# Designing a minibinder against a DUF5655 domain

An arginine projects from one of the target's strands, beside a patch of small residues and along the sheet from an isoleucine and a histidine. The target is a DUF5655 domain-containing protein from Erythrobacteraceae, and the binder is a helical protein of 87 residues. All structures and binding outcomes here are computed, and none comes from an assay.

Target sequence: MSVENFDHSCDRLSAIVDKALYDRLAWERNVGPKLERLVGLLKGAFAAREEFELSEEGATRDIKRYVIKVHGNRVLAVSVTIHNGQAVMAGGEIERSRFAVAHVEPITADPDAIDEEWMARALQSIFARVNPRNTGGEEAADNQAYNQHPQAASE

Starting binder: MFEGLTKEDVFNEENIRKFFSSPELAREFMKFIFEKFGKDYFKEKLRILGLDVDVDDPEEVRNILDAAADFRSLFIFLWRENLERLR

Backbone model:
């Protein structure tokens, strides 16, 4: 009897005895560590950025949701999940935030191939979609040397 | 706006694009499925997407509705990946 047949028999029996406990065990073995690693990479990306703070809000077992605060402002949300063995990251807009996040397809990758560089590029892609909601309107006065031309670059 | 939708014709490419086109529509569509087709149906469809939700816990239901509204691109992706099984 092959090891594969025995493992299948064990899985079948385990699920027959208690489906919920088996599903939890399977998730903890096969998905949990991958998701935990993905979350660790996300948190680690801001280690040198003291003005950034992550807060887990509204998470489920399957979708980890993090609000990214910058200078204490809630700017965007990021979801991380594992679906069909793939890491999936998506950006999200926070209601009532001063910032809009344009829709973009989720970023996917083999969880065993992700690293700090991949996470940094993924976040760059998501951050590129973030814009102030009132960009077309009147600006707050601060740093507003758009009076004529003093180096409009002050913007 | 969801009038006339049945269990047999709610999940298709056109509806996925249409109902996840804004945060408000995404939330209302998920709420419609929960309220109109029932919590057991809602739970079954979410499990097909790989999402395990305690549909008897109002906070978990609210969290998944909020996730659908916040992460429309994720939910479009999940529904497309599983469209054959959802039907």
């Amino acid at each position: 009897m092959s090891v594969e047949n025995f493992d299948h028999s064990c899985d079948r029996l385990s699920a027959i005895v208690d489906k919920a406990l088996y599903d939890r065990l399977a998730w903890e073995r096969n998905v949990g560590p991958k998701l935990e690693r993905l979350v660790g990479l996300l948190k680690g990306a801001f280690a040198a950025r003291e003005e950034f703070e992550l807060s887990e809000e509204g998470a489920t077992r399957d979708i980890k949701r993090y609000v990214i605060k910058v200078h204490g402002n809630r700017v965007l949300a990021v979801s991380v999940t594992i679906h069909n063995g793939q890491a999936v990251m998506a950006g999200g807009e926070i209601e009532r935030s001063r910032f809009a996040v344009a829709h973009v397809e989720p970023i996917t990758a083999d969880p065993d191939a992700i690293d700090e560089e991949w996470m940094a590029r993924a976040l760059q892609s998501i951050f590129a979609r973030v814009n102030p909601r009132n960009t077309g309107g009147e600006e707050a006065a601060d740093n507003q040397a758009y009076n004529q031309h003093p180096q409009a670059a002050s913007e | 706006m969801f009038e006339g939708l049945t269990k047999e014709d709610v999940f298709n490419e056109e509806n996925i694009r249409k109902f996840f086109s804004s945060p408000e529509l995404a939330r209302e569509f998920m709420k419609f499925i929960f309220e109109k087709f029932g919590k057991d149906y809602f739970k079954e469809k979410l499990r097909i997407l790989g999402l395990d939700v305690d549909v008897d816990d109002p906070e978990e239901v609210r969290n998944i509705l909020d996730a659908a509204a916040d992460f429309r691109s994720l939910f479009i992706f999940l529904w497309r990946e599983n469209l054959e099984r959802l039907r």

Each variant edits the incumbent, the best design so far, and is compared with it.

## The H83 edge and the R61 loop

Q: What follows from L49F in binder helix 4 with F77I in helix 6?

A: Predicted binding is reduced. L49's backbone hydrogen bond to target H83 disappears, and I77 only grazes target E105, whereas F77 lies against V88, P106 and T108. Isoleucine may be too short for that patch, though either edit could be responsible.

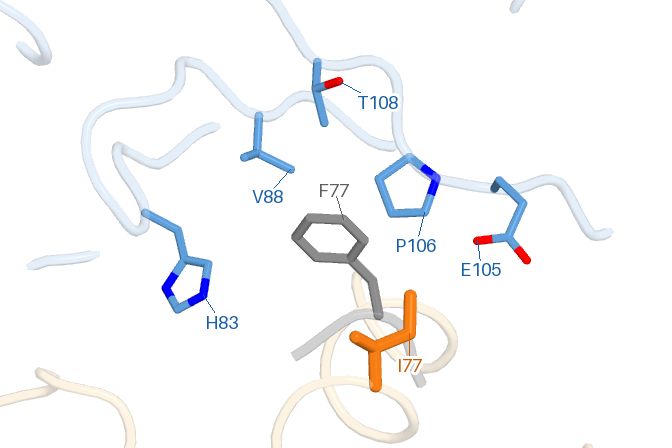
F77I near target V88, E105, P106 and T108, with the old side chain gray, the new one orange and target residues blue. These views use one predicted model apiece and draw its polar contacts as dashes; the text follows the consensus of the predictions, so the two can differ.

Q: How do K45Y in helix 4 and N82E in helix 6 fare?

A: Predicted binding is improved, and both carry forward. Position 45 has no steady target contact either way. E82 keeps asparagine's hydrogen bond to target H83, packs against that residue and also bonds to N84. Greater reach may help, but this pair cannot assign credit.

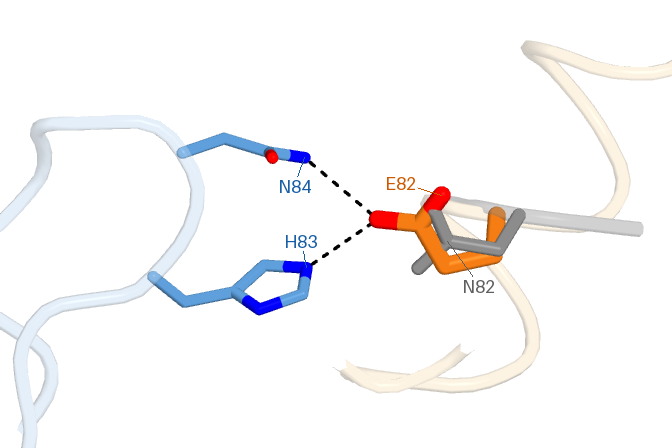
N82E beside target H83 and N84.

Q: What does the loop edit D52E do?

A: It is computed to be favorable and joins the incumbent. D52 forms salt bridges with target R24 and R61, while E52 instead packs along R61, keeping the backbone hydrogen bond to D62. The longer side chain may fit better, though the contacts do not fully explain the gain.

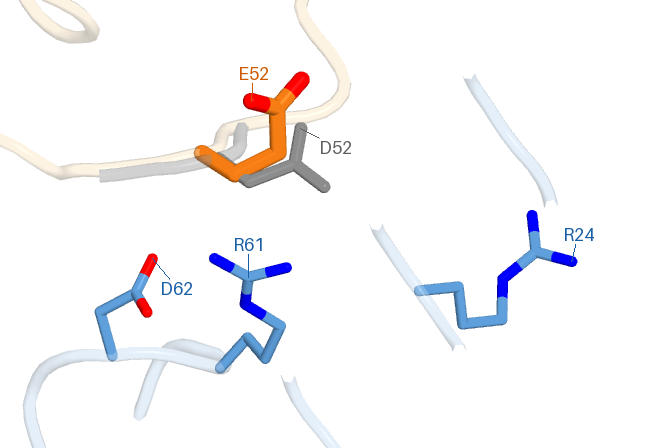
D52E with target R24, R61 and D62.

## The face of the sheet

Q: What happens when F77Y adds a hydroxyl in helix 6?

A: Predicted binding is essentially unchanged, so F77 stays. Tyrosine covers the same target residues, V88, P106 and T108, suggesting that either ring suits this surface.

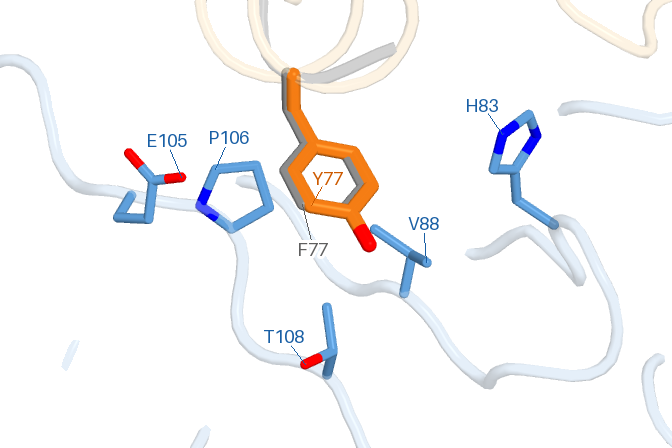
F77Y with target V88, P106 and T108.

Q: And F77Y together with the loop edit F71E?

A: The pair is predicted to destabilize the complex greatly. F77Y alone is neutral, which points to F71E. F71 spreads across target R65, A77, V78, S79, G91 and G92. E71 retains only R65 and S79, and its new salt bridge and hydrogen bond to them apparently cannot replace the ring's packing.

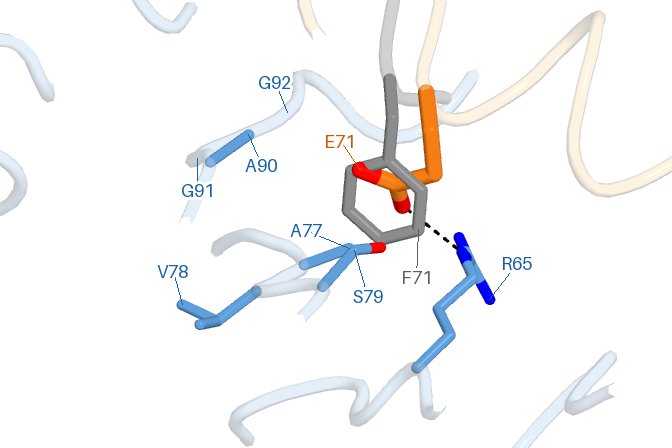
F71E among target R65, A77, V78, S79, G91 and G92.

## Around T60 and I63

Q: What comes of V10L in helix 1 with E60D in helix 5?

A: Predicted binding is improved, and both are kept. Position 10 has no steady target contact before or after, and D60 merely brushes target T60, where E60 has no lasting contact. Binder A67 now packs on target I63, perhaps through a small shift, but the cause of the gain is unclear.

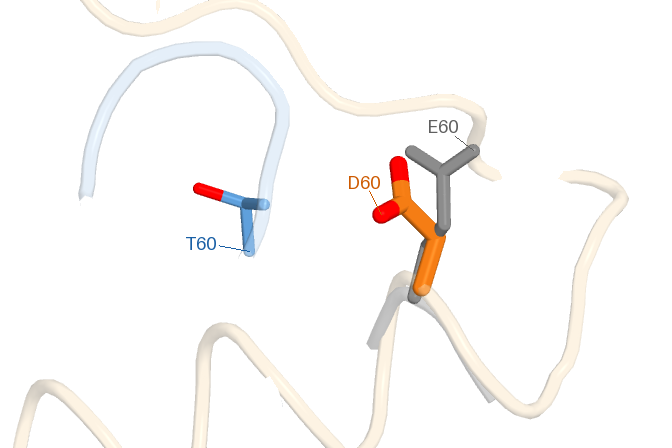
E60D near target T60.

Q: How does F75D in helix 6 fare?

A: It is computed to be highly unfavorable. F75 rests on target I63, and with aspartate there is no reliable model of the complex. A charge probably suits this nonpolar contact poorly, and it may also disturb the binder's fold.

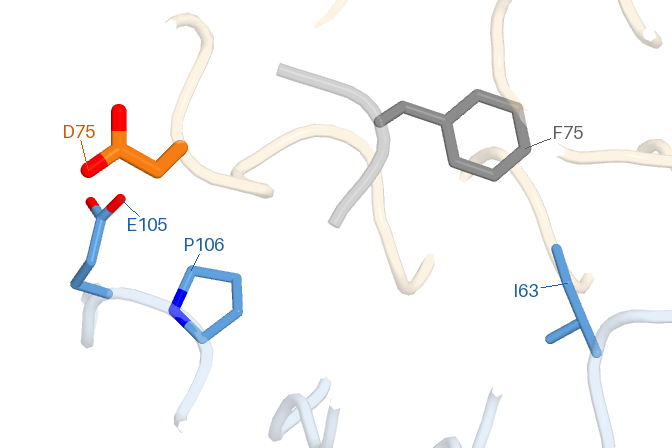
F75D laid onto the earlier design's pose, with target I63, E105 and P106.

## Along the binder's last helix

Q: What about L49E in helix 4 with R80W in helix 6?

A: Predicted binding is sharply reduced, and the binder's placement becomes uncertain. In the incumbent, L49 just touches target H83 and R80 forms a salt bridge with E105. Tryptophan cannot supply that charge, but the new acid at 49 may matter too.

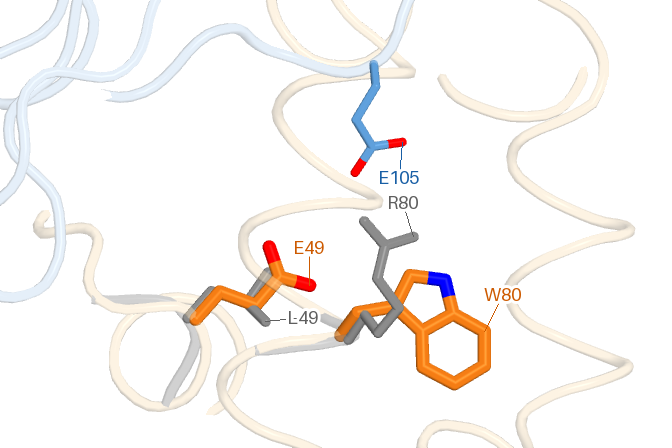
R80W and L49E laid onto the earlier design's pose, with target E105.

Q: What results from R27Q in helix 3 with L78D in helix 6?

A: Together they are predicted to destabilize the complex severely, leaving no dependable pose. The edits remove the charge R27 offers target E95 and the nonpolar side chain L78 sets against H83. Either loss could explain the result.

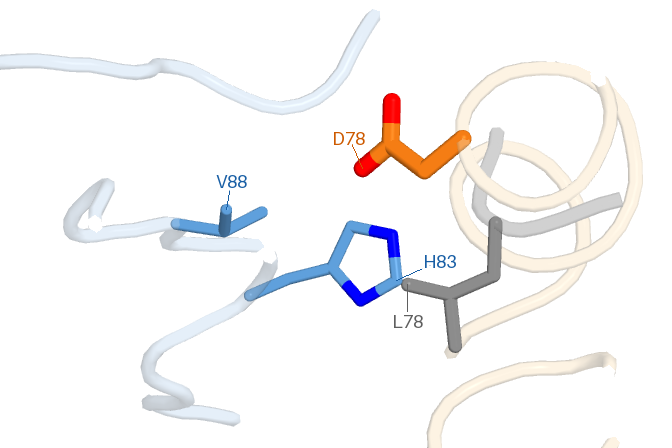
L78D laid onto the earlier design's pose, with target H83 and V88.

Q: How do L74M and E81K, both in helix 6, compare with the incumbent?

A: Predicted binding is reduced. Methionine packs on target I63 as leucine does, position 81 still only skims H83, and binder R85 gains a hydrogen bond to N84. These contacts do not account for the decline.

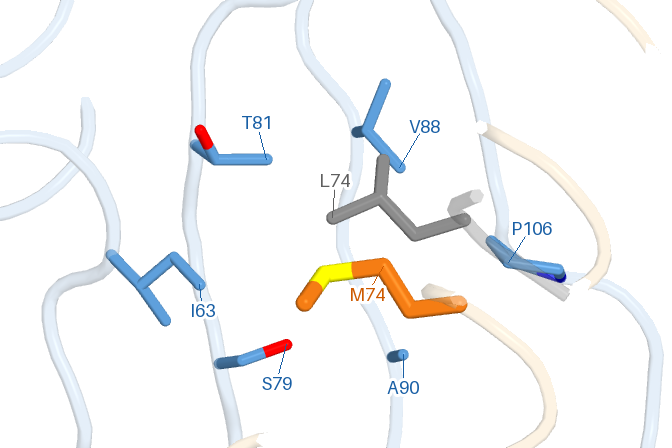
L74M with target I63, S79, T81 and V88.

## Around R65 and its neighboring loops

Q: What do A67G and D70L in helix 5 do?

A: The combination is computed to be strongly unfavorable. G67 loses alanine's contact with target I63. L70 gives up D70's salt bridge with R65 and its backbone hydrogen bond with E93, and only grazes G92 and E93. Lost charge pairing and a glycine-loosened helix are both plausible causes.

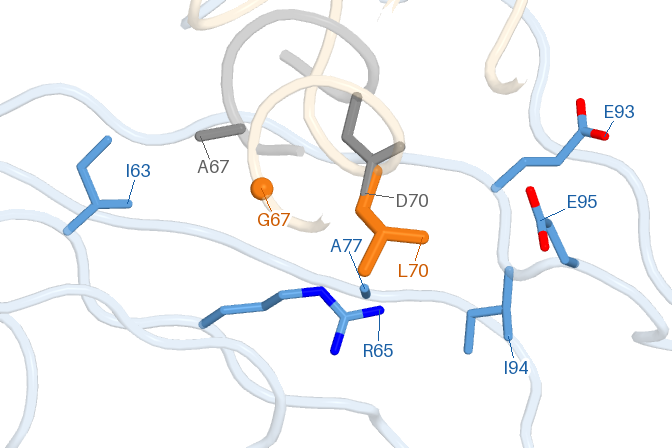
D70L and A67G with target I63, R65 and E93.

Q: What follows from F71V in the loop with R85Q in helix 6?

A: Predicted binding is greatly reduced. V71 touches target S79, A90 and G91 but loses R65, A77, V78 and G92, while position 85 stays marginal to N84. As with F71E, removing the ring is the likely cause, although this pair does not isolate it.

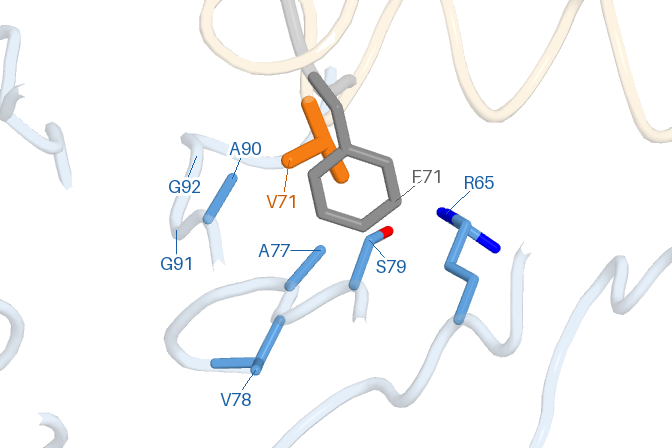
F71V among target R65, A77, S79, A90 and G91.

Q: How does the loop edit E52Q fare with I64T in helix 5?

A: A large destabilization of the complex is predicted. Q52 keeps the backbone hydrogen bond to target D62 but leaves R61. T64 scarcely reaches target T60, where isoleucine packs, and binder A67 loses I63. Lost attraction to the arginine or thinner nonpolar packing could be at work.

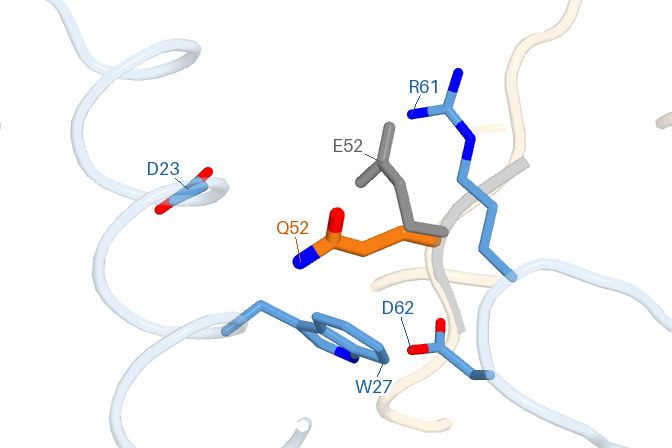
E52Q with target R61 and D62.

## The polar contacts at N84 and R65

Q: What does E82N, restoring the starting residue in helix 6, do?

A: Predicted binding is reduced. N82 hydrogen bonds to target H83 but loses the packing there and the bond to N84. This lone edit supports glutamate's part in the earlier gain with K45Y.

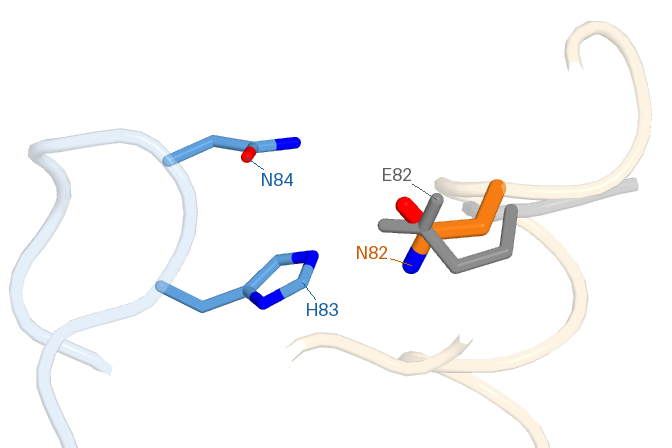
E82N beside target H83 and N84.

Q: What comes of E24Q in helix 3 with D70E in helix 5?

A: Predicted binding is about the same, and the incumbent stays. Binder position 24 has no steady target contact either way. E70 keeps the salt bridge with target R65 and packs on R65, A77 and G92, but loses the backbone bond with E93. Either acid seems acceptable.

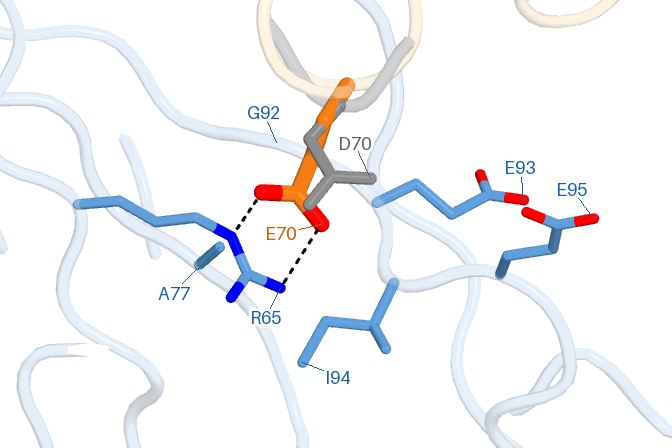
D70E with target R65, A77, G92 and E93.

## What the target wants

The best design carries V10L, K45Y, D52E, E60D and N82E. Its predicted binding is greatly improved over the start, and its interface is modelled with confidence.

Final binder: MFEGLTKEDLFNEENIRKFFSSPELAREFMKFIFEKFGKDYFKEYLRILGLEVDVDDPEDVRNILDAAADFRSLFIFLWREELERLR

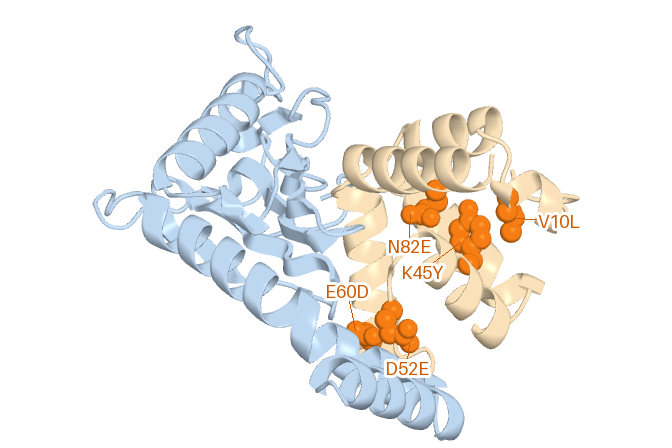
The whole final complex, with the target pale blue, the binder pale orange and side chains that differ from the start as orange spheres.

The predictions favor phenylalanine at binder position 71, covering the patch beside target R65, and phenylalanine or tyrosine at 77, over V88, P106 and T108. They favor nonpolar residues around target I63, most clearly F75, which shares that surface with L51, A67 and L74.

Among polar contacts, they favor glutamate at binder 52 against target R61, glutamate at 82 against H83 and N84, and either acid at 70 against R65. Binder R27, R80, I64 and L78, facing target E95, E105, T60 and H83 respectively, look worth keeping, though each is changed only in a pair.

The predictions argue against shrinking the aromatic side chains, putting acids into nonpolar contacts, and removing the charges that face the target's arginines and glutamates.